The surface covered by this antibody Fv is built from two short helical stretches, some strand segments and the loops between them, and it mixes aromatic, polar and charged side chains. It belongs to a cysteine-rich CPCC domain-containing protein from Enterobacterales.

Target sequence: MIEKRSCLLPLEVGCAACHYLVFKDKKESFFEICPVCGWQNDGTKGNEYSGCNHSSMNDYRQTEDFEKNCLANSTFYIKSP

Starting design: VH: QVQLQESGPGLVKPSETLSLTCTVSGFTDTYSLIHWVRQAPGKGLEWLGVILDPEIIHYNTPFTSRLTISVDTSKNQFSLKLSSVTAADTAVYYCARTDRSMDTHWGQGTLVTVSS VL: EIVLTQSPDFQSVTPKEKVTITCRASQSVITLLHWYQQKPDQSPKLLIKHASELMSGIPSRFSGSGSGTDFTLTINSLEAEDAATYYCQQMYTARSTFGQGTKLEIK

This is the structural model for those sequences.
Amino acid sequence: MIEKRSCLLPLEVGCAACHYLVFKDKKESFFEICPVCGWQNDGTKGNEYSGCNHSSMNDYRQTEDFEKNCLANSTFYIKSP
Amino acid sequence: QVQLQESGPGLVKPSETLSLTCTVSGFTDTYSLIHWVRQAPGKGLEWLGVILDPEIIHYNTPFTSRLTISVDTSKNQFSLKLSSVTAADTAVYYCARTDRSMDTHWGQGTLVTVSS
Amino acid sequence: EIVLTQSPDFQSVTPKEKVTITCRASQSVITLLHWYQQKPDQSPKLLIKHASELMSGIPSRFSGSGSGTDFTLTINSLEAEDAATYYCQQMYTARSTFGQGTKLEIK
């Protein structure tokens, strides 16, 4: 039996990179690694270089790894509108 | 040339509140992840908490009831308050800044002694 | 809480020998582990970030390796000035933690 994690844990905040709802709130999202796409949410924006991710967010979103991670890991999560 | 300077009283009486300030300068990036770390004499490093901005603050779990970390972003001035201190809170207190590249710079530290 | 356990706690070493210090995490931190050197009465100094990235100005005799839960700091030819306490730190989560430290002394 597969249950959506959003039902078991009220996940209302999306990952900045993939927008799946994976965090309880903004405070708890900080520095957390998104379980869907793998981006560490360190507060960096768009084209800013992120040292902990070794990439900008915009560059990471263009990679095959990003696409594969989202396809593989999004089953249990709801995407933010 | 990032510089951090801790300041505050070196002596605090038991049961009172330890209050420290960290002033950070020498950088142009608006991203500043500020850590507070302490080290009791002869002991290891103990991470106390971190602040990115007034909304994003995390504390080491044992300190959540006694520790307050805050920032005045217009001055790049960070504050630490630890209430109800005992002799066990005697330590060198450091602030440290982690930038967007994950480079970290430390202040020189300030010794706080808790004694009657 | 992610606990970091260093080994050994203390080591007395002869100059020019190879020294290995380990750090084991209670859960995977991927490569988000850093190494610090601290000499008496000084602030910690970042040696290695992200498990293996040597910081500018740190001698090439220092190196780091590992990922997941098991990490190693290596000093390939110990110098007398390397006598210090070494700490690992994880920044995998916002609540960072340090290992308990490894003190190196010169024989």

All structures and binding effects were computed with a model, not measured. Binder residues are labelled VH or VL and numbered sequentially along each chain.

## Variant 1: VH 33

The mutation was L to V at VH position 33, in CDR-H1. The starting design could not be placed reliably on the target, so the leucine's contacts were unknown. Given valine, the model expected diminished binding. The placement stayed uncertain and offered no explanation.

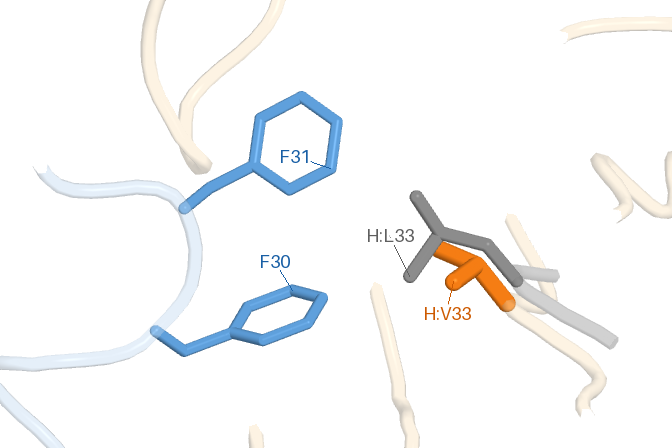
L to V at VH position 33, with the old side chain gray, the new one orange, and target F30 and F31 blue. In every panel, a dashed line is a polar contact in that particular model; a bond that most other predictions lack is treated as absent in the text.

## Variant 2: VL 32

In CDR-L1, L to W at VL position 32 replaced another leucine with unknown partners. The predicted effect, judged against the start, was a reduction in binding. No dependable structure emerged to show why.

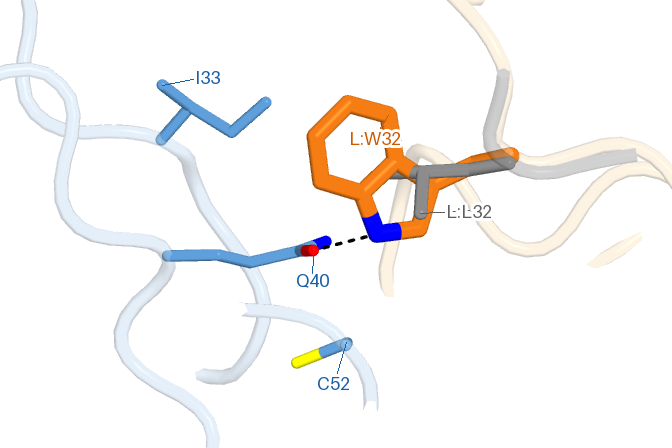
L to W at VL position 32, with target I33, Q40 and C52.

## Variant 3: VH 58

H to F at VH position 58 removed a CDR-H2 histidine whose contacts were likewise unresolved. In predicted binding, the advantage went to the starting design. Phenylalanine lacks histidine's hydrogen-bonding nitrogens, but the complex was too uncertain to establish a cause.

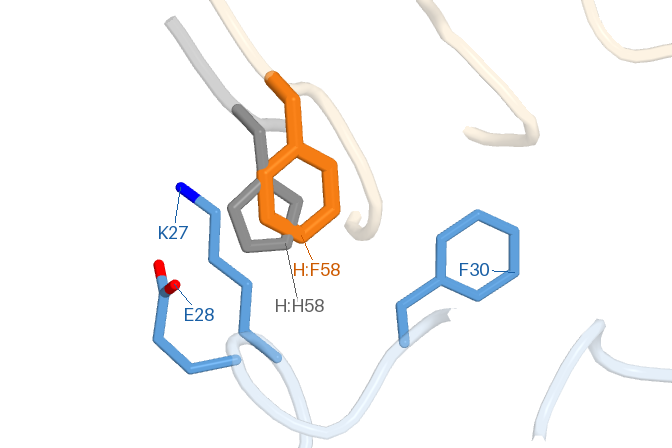
H to F at VH position 58, with target K27, E28 and F30.

## Variant 4: VL 92

CDR-L3 received Y to R at VL position 92, where the tyrosine had no assignable contacts. The computed outcome was improved binding, making this the best design so far. The Fv now took a well-defined position, with the arginine against target I33 and its backbone hydrogen-bonded to target Q40. A flexible, charged side chain may have fitted here more easily than a ring.

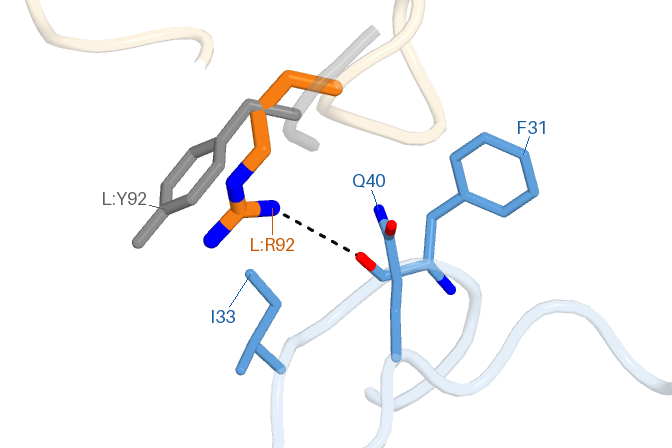
Y to R at VL position 92, with target F31, I33 and Q40.

## Variant 5: VL 93

T to D at VL position 93 replaced a threonine that grazed target F31. The model expected weaker binding than for variant 4. The aspartate lay near target E32, suggesting repulsion between the negative charges.

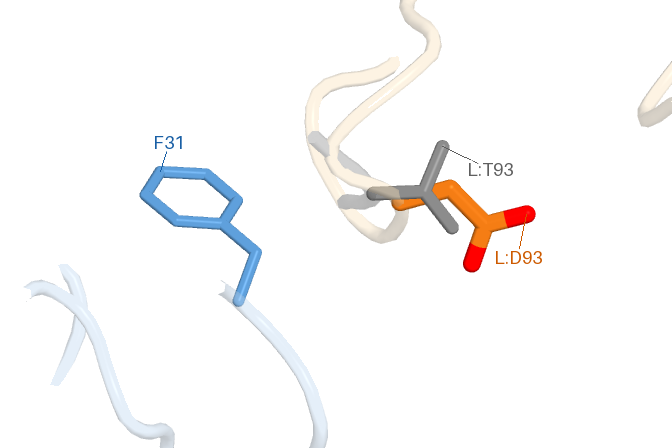
T to D at VL position 93, with target F31.

## Variant 6: VL 32 and 91

L to F at VL position 32 came with M to Y at VL position 91. The leucine had rested on target C52, while the methionine skimmed target F31 and Q40. The predicted effect was roughly neutral, and neither mutation was kept. The phenylalanine met target I33 and Q40, and the tyrosine met F31. VL H50 gained contact with target C52, but VH I56 lost target K26, so gains and losses may have cancelled.

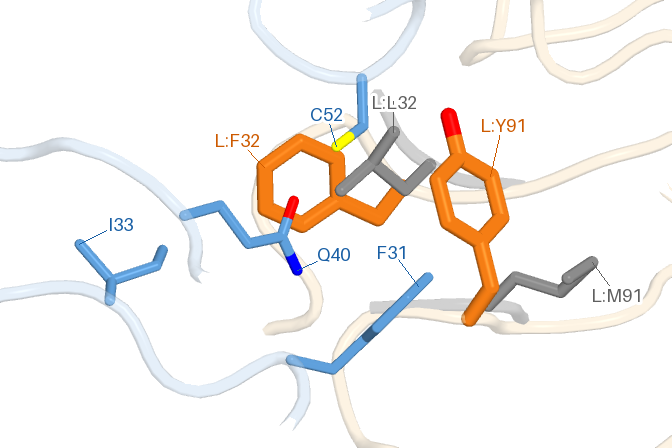
L to F at VL position 32 and M to Y at VL position 91, with target F31, I33, Q40 and C52.

## Variant 7: VL 31

T to D at VL position 31 changed a CDR-L1 residue with no persistent target contact. Against variant 4, the predicted advantage went to the new variant, which became the best design so far. The aspartate hydrogen-bonded to target H54, probably giving an idle position a useful role.

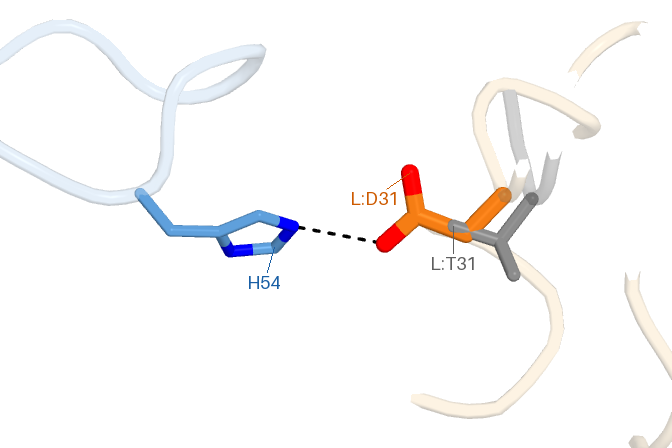
T to D at VL position 31, with target H54.

## Variant 8: VH 56

In CDR-H2, I to D at VH position 56 removed an isoleucine lying against target K26 and F30. Modelled binding declined. The aspartate retained only F30, which VH H58 now also touched. Nonpolar contact with the lysine apparently served better than offering it an opposite charge.

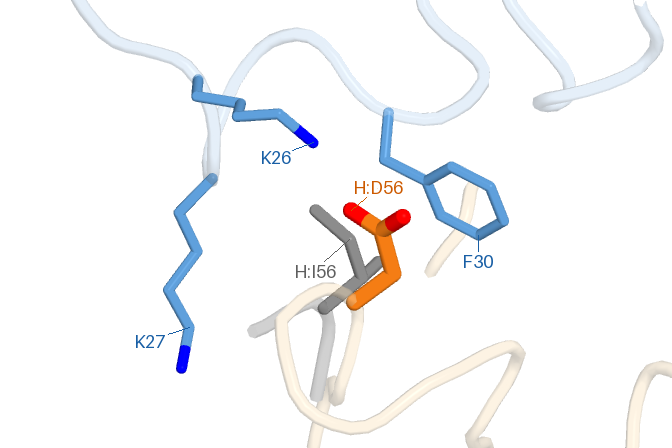
I to D at VH position 56, with target K26, K27 and F30.

## Variant 9: VH 55 and VL 91

E to S at VH position 55 accompanied M to W at VL position 91. The glutamate had formed a salt bridge with target K26, and the methionine had leaned on target F31. Given both mutations, the model expected diminished binding. Serine made no lasting contact, while tryptophan stayed on F31. The lost bridge, the added bulk or both could have been responsible.

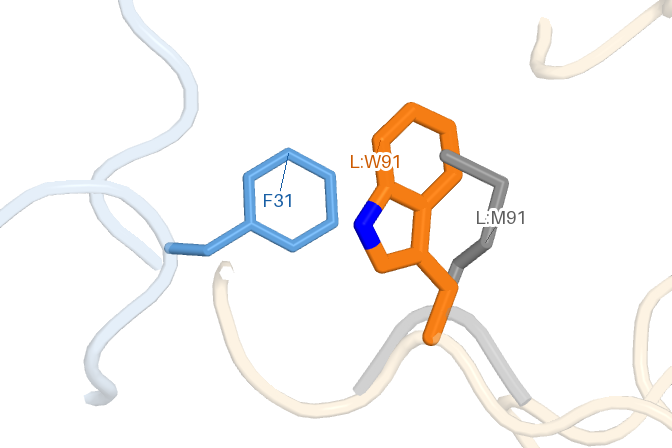
M to W at VL position 91, with target F31.

## Variant 10: VL 94

A to Y at VL position 94 enlarged a CDR-L3 residue that sat against target F30. Judged against variant 7, the effect was a reduction in predicted binding. Tyrosine still touched F30, and the backbone of VH I57 gained a hydrogen bond to target K27, so the contacts did not explain the decline.

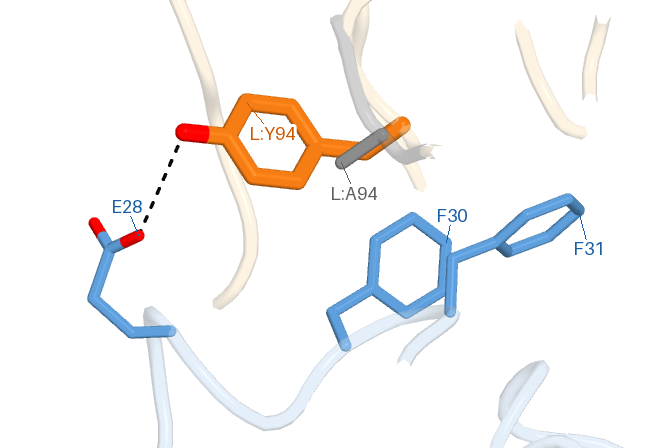
A to Y at VL position 94, with target E28, F30 and F31.

## Variant 11: VH 31 and 101

Y to R at VH position 31, in CDR-H1, was paired with S to Y at VH position 101, in CDR-H3. The old tyrosine had hydrogen-bonded to the backbone of target D42, and the serine had brushed target Y49 and G51. The predicted advantage went to this variant, the new best design so far.

Arginine kept the hydrogen bond, added a salt bridge to D42 and lay against target G43, while the new tyrosine settled on Y49. VH R100 traded its salt bridge with target E48 for a hydrogen bond to the Y49 backbone, and VL M91 lost target F31. Charge pairing and aromatic packing were both plausible contributors, but their effects could not be separated.

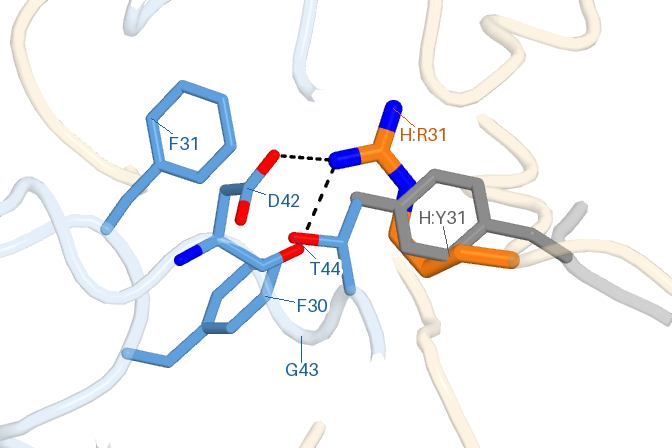
Y to R at VH position 31, with target residues including D42, G43 and T44.

## Variant 12: VH 52

CDR-H2 received L to D at VH position 52, where leucine pressed against target F30. The computed outcome was a large decline in binding. Aspartate remained against F30, probably at the cost of shielding a charge from water. The salt bridges from VH R31 to target D42 and from VH E55 to target K26 also disappeared, although R31 gained a hydrogen bond to the backbone of target G43.

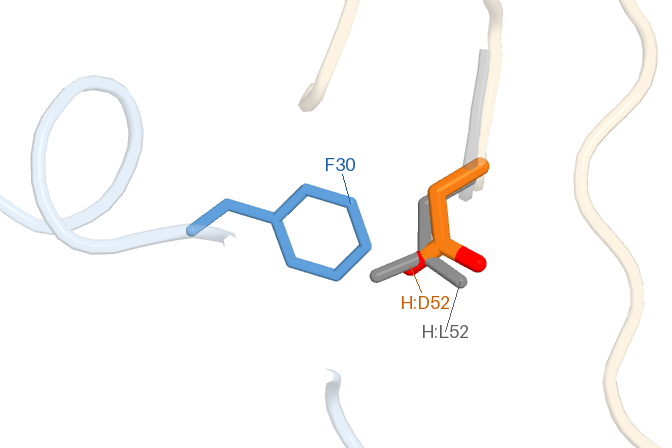
L to D at VH position 52, with target F30.

## Variant 13: VH 102

M to F at VH position 102 replaced a CDR-H3 methionine nestled against target F31, G51 and C52. Given phenylalanine, the model expected weaker binding. The ring kept those partners and VL M91 regained F31, but VL H50 lost its hydrogen bond to the G51 backbone. A rigid ring may have disturbed a junction that flexible methionine could accommodate.

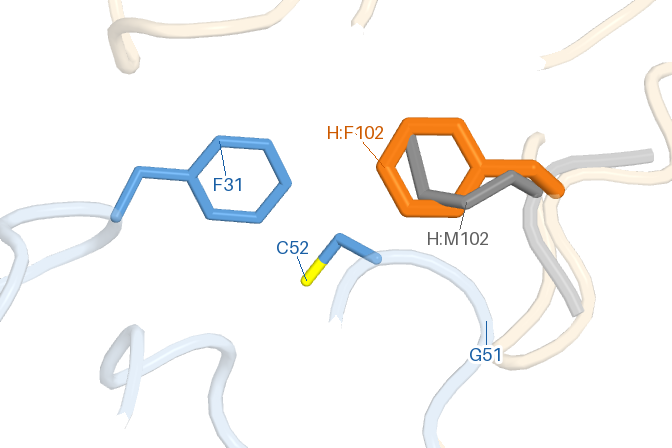
M to F at VH position 102, with target F31, G51 and C52.

## Variant 14: VH 100

R to Q at VH position 100 removed an arginine that touched target T44 and E48, hydrogen-bonded to the Y49 backbone and shared a backbone-to-backbone hydrogen bond with G51. The predicted effect was about neutral, and variant 11 remained the best design so far. Glutamine kept only the bond to G51. New contacts may have compensated: VH R31 reached target T44 and E48, and VL R92 hydrogen-bonded to the backbone of target F31.

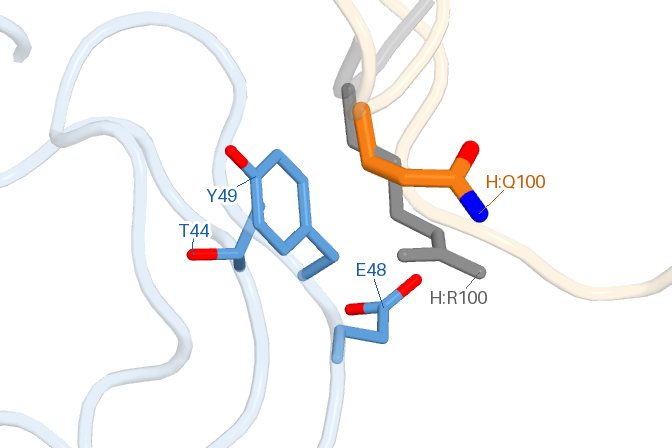
R to Q at VH position 100, with target T44, E48 and Y49.

## Variant 15: VH 33 and 100

L to I at VH position 33 came with R to Y at VH position 100. The leucine had contacted target F30 and F31, and the arginine target T44, E48, Y49 and G51. The predicted advantage went to variant 11 by a wide margin. The model no longer settled on a clear complex, and the loss could not be assigned to either mutation. Isoleucine, like the valine of variant 1, branches near the backbone, a shape that may not have suited this position.

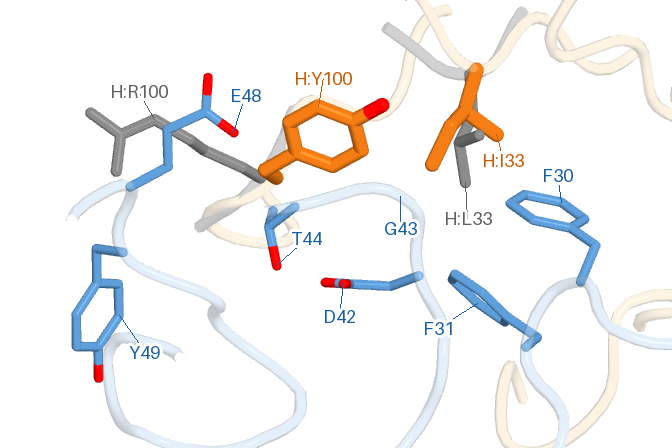
L to I at VH position 33 and R to Y at VH position 100, with target residues including F30, F31, T44, E48 and Y49.

## Variant 16: VL 92

R to W at VL position 92 replaced the arginine that lay on target I33 and bonded through its backbone to target Q40. Modelled binding declined. Tryptophan preserved both contacts, leaving the cause unclear, although arginine had now outranked two aromatic residues here.

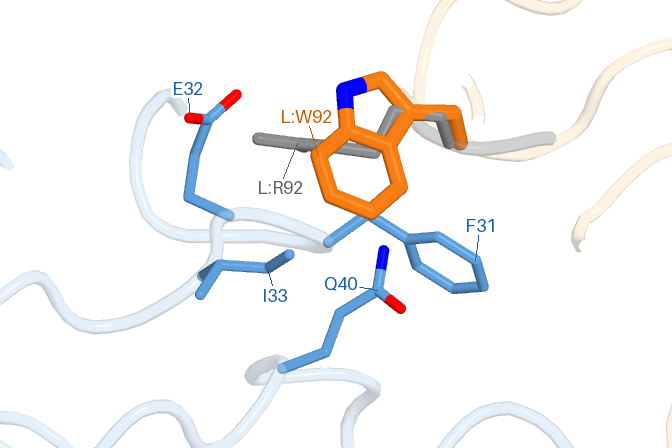
R to W at VL position 92, with target F31, E32, I33 and Q40.

## Variant 17: VH 52

L to F at VH position 52 changed the leucine beside target F30. Given this mutation, the model expected better binding than for variant 11, and it was kept. Phenylalanine contacted both F30 and target G43, although VH E55 lost its salt bridge to target K26. Together with the aspartate result, this suggested that the site rewarded a broad nonpolar surface.

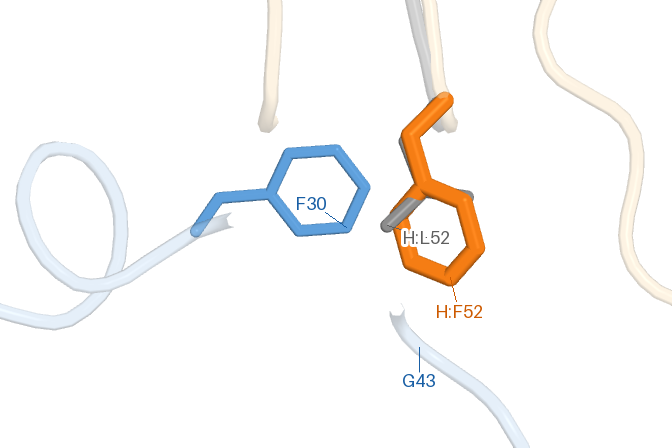
L to F at VH position 52, with target F30 and G43.

## Variant 18: VH 31 and 101

R to K at VH position 31 accompanied Y to H at VH position 101. The arginine had engaged target D42 and G43, and the tyrosine target Y49. Judged against variant 17, the predicted effect was reduced binding. Lysine left D42 for a salt bridge with target E48 and a hydrogen bond to the G43 backbone. Histidine stayed on Y49, while VH M102 lost target F31. Either the redirected charge or the smaller ring might have mattered.

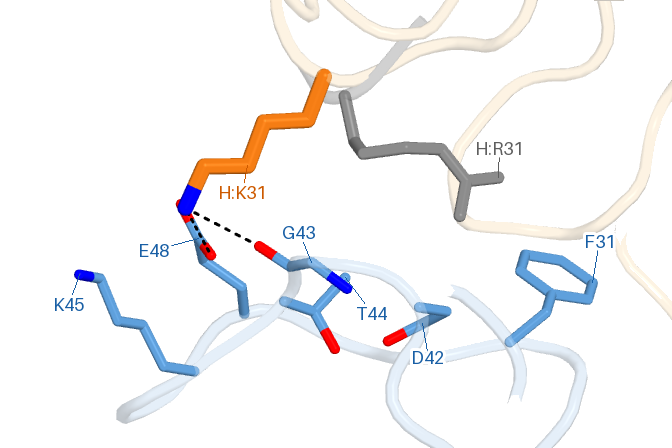
R to K at VH position 31, with target residues including D42, G43 and E48.

## What the predictions favored

Variant 17 was the best overall, with a confidently modelled interface and far better predicted binding than the start. It carried VH R31, F52 and Y101 together with VL D31 and R92.

Final design: VH: QVQLQESGPGLVKPSETLSLTCTVSGFTDTRSLIHWVRQAPGKGLEWLGVIFDPEIIHYNTPFTSRLTISVDTSKNQFSLKLSSVTAADTAVYYCARTDRYMDTHWGQGTLVTVSS VL: EIVLTQSPDFQSVTPKEKVTITCRASQSVIDLLHWYQQKPDQSPKLLIKHASELMSGIPSRFSGSGSGTDFTLTINSLEAEDAATYYCQQMRTARSTFGQGTKLEIK

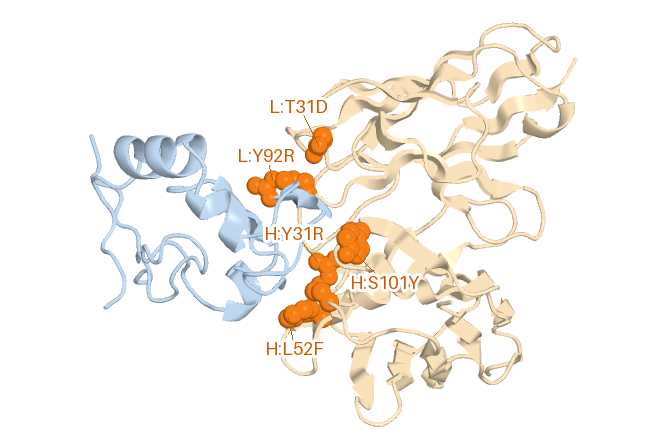
The final complex, with the target pale blue, the binder pale orange and the side chains that differ from the start as orange spheres.

The predictions favored nonpolar cover for target F30 and F31, supplied by leucine at VH 33, phenylalanine at VH 52, isoleucine at VH 56 and flexible methionine at VH 102. Around that patch they favored aspartate at VL 31 for target H54, arginine at VL 92 beside target I33 and Q40, and, tested only as a pair, VH R31 for target D42 with VH Y101 for target Y49. VH H58, VH R100 and VL H50 added hydrogen bonds to the target backbone, though glutamine served about equally at VH 100.

The predictions disfavored aspartate against target F30 or near target E32. Extra aromatic bulk paid off as a single mutation at VH 52, but lowered predicted binding at VL 32, VL 92, VL 94 and VH 102.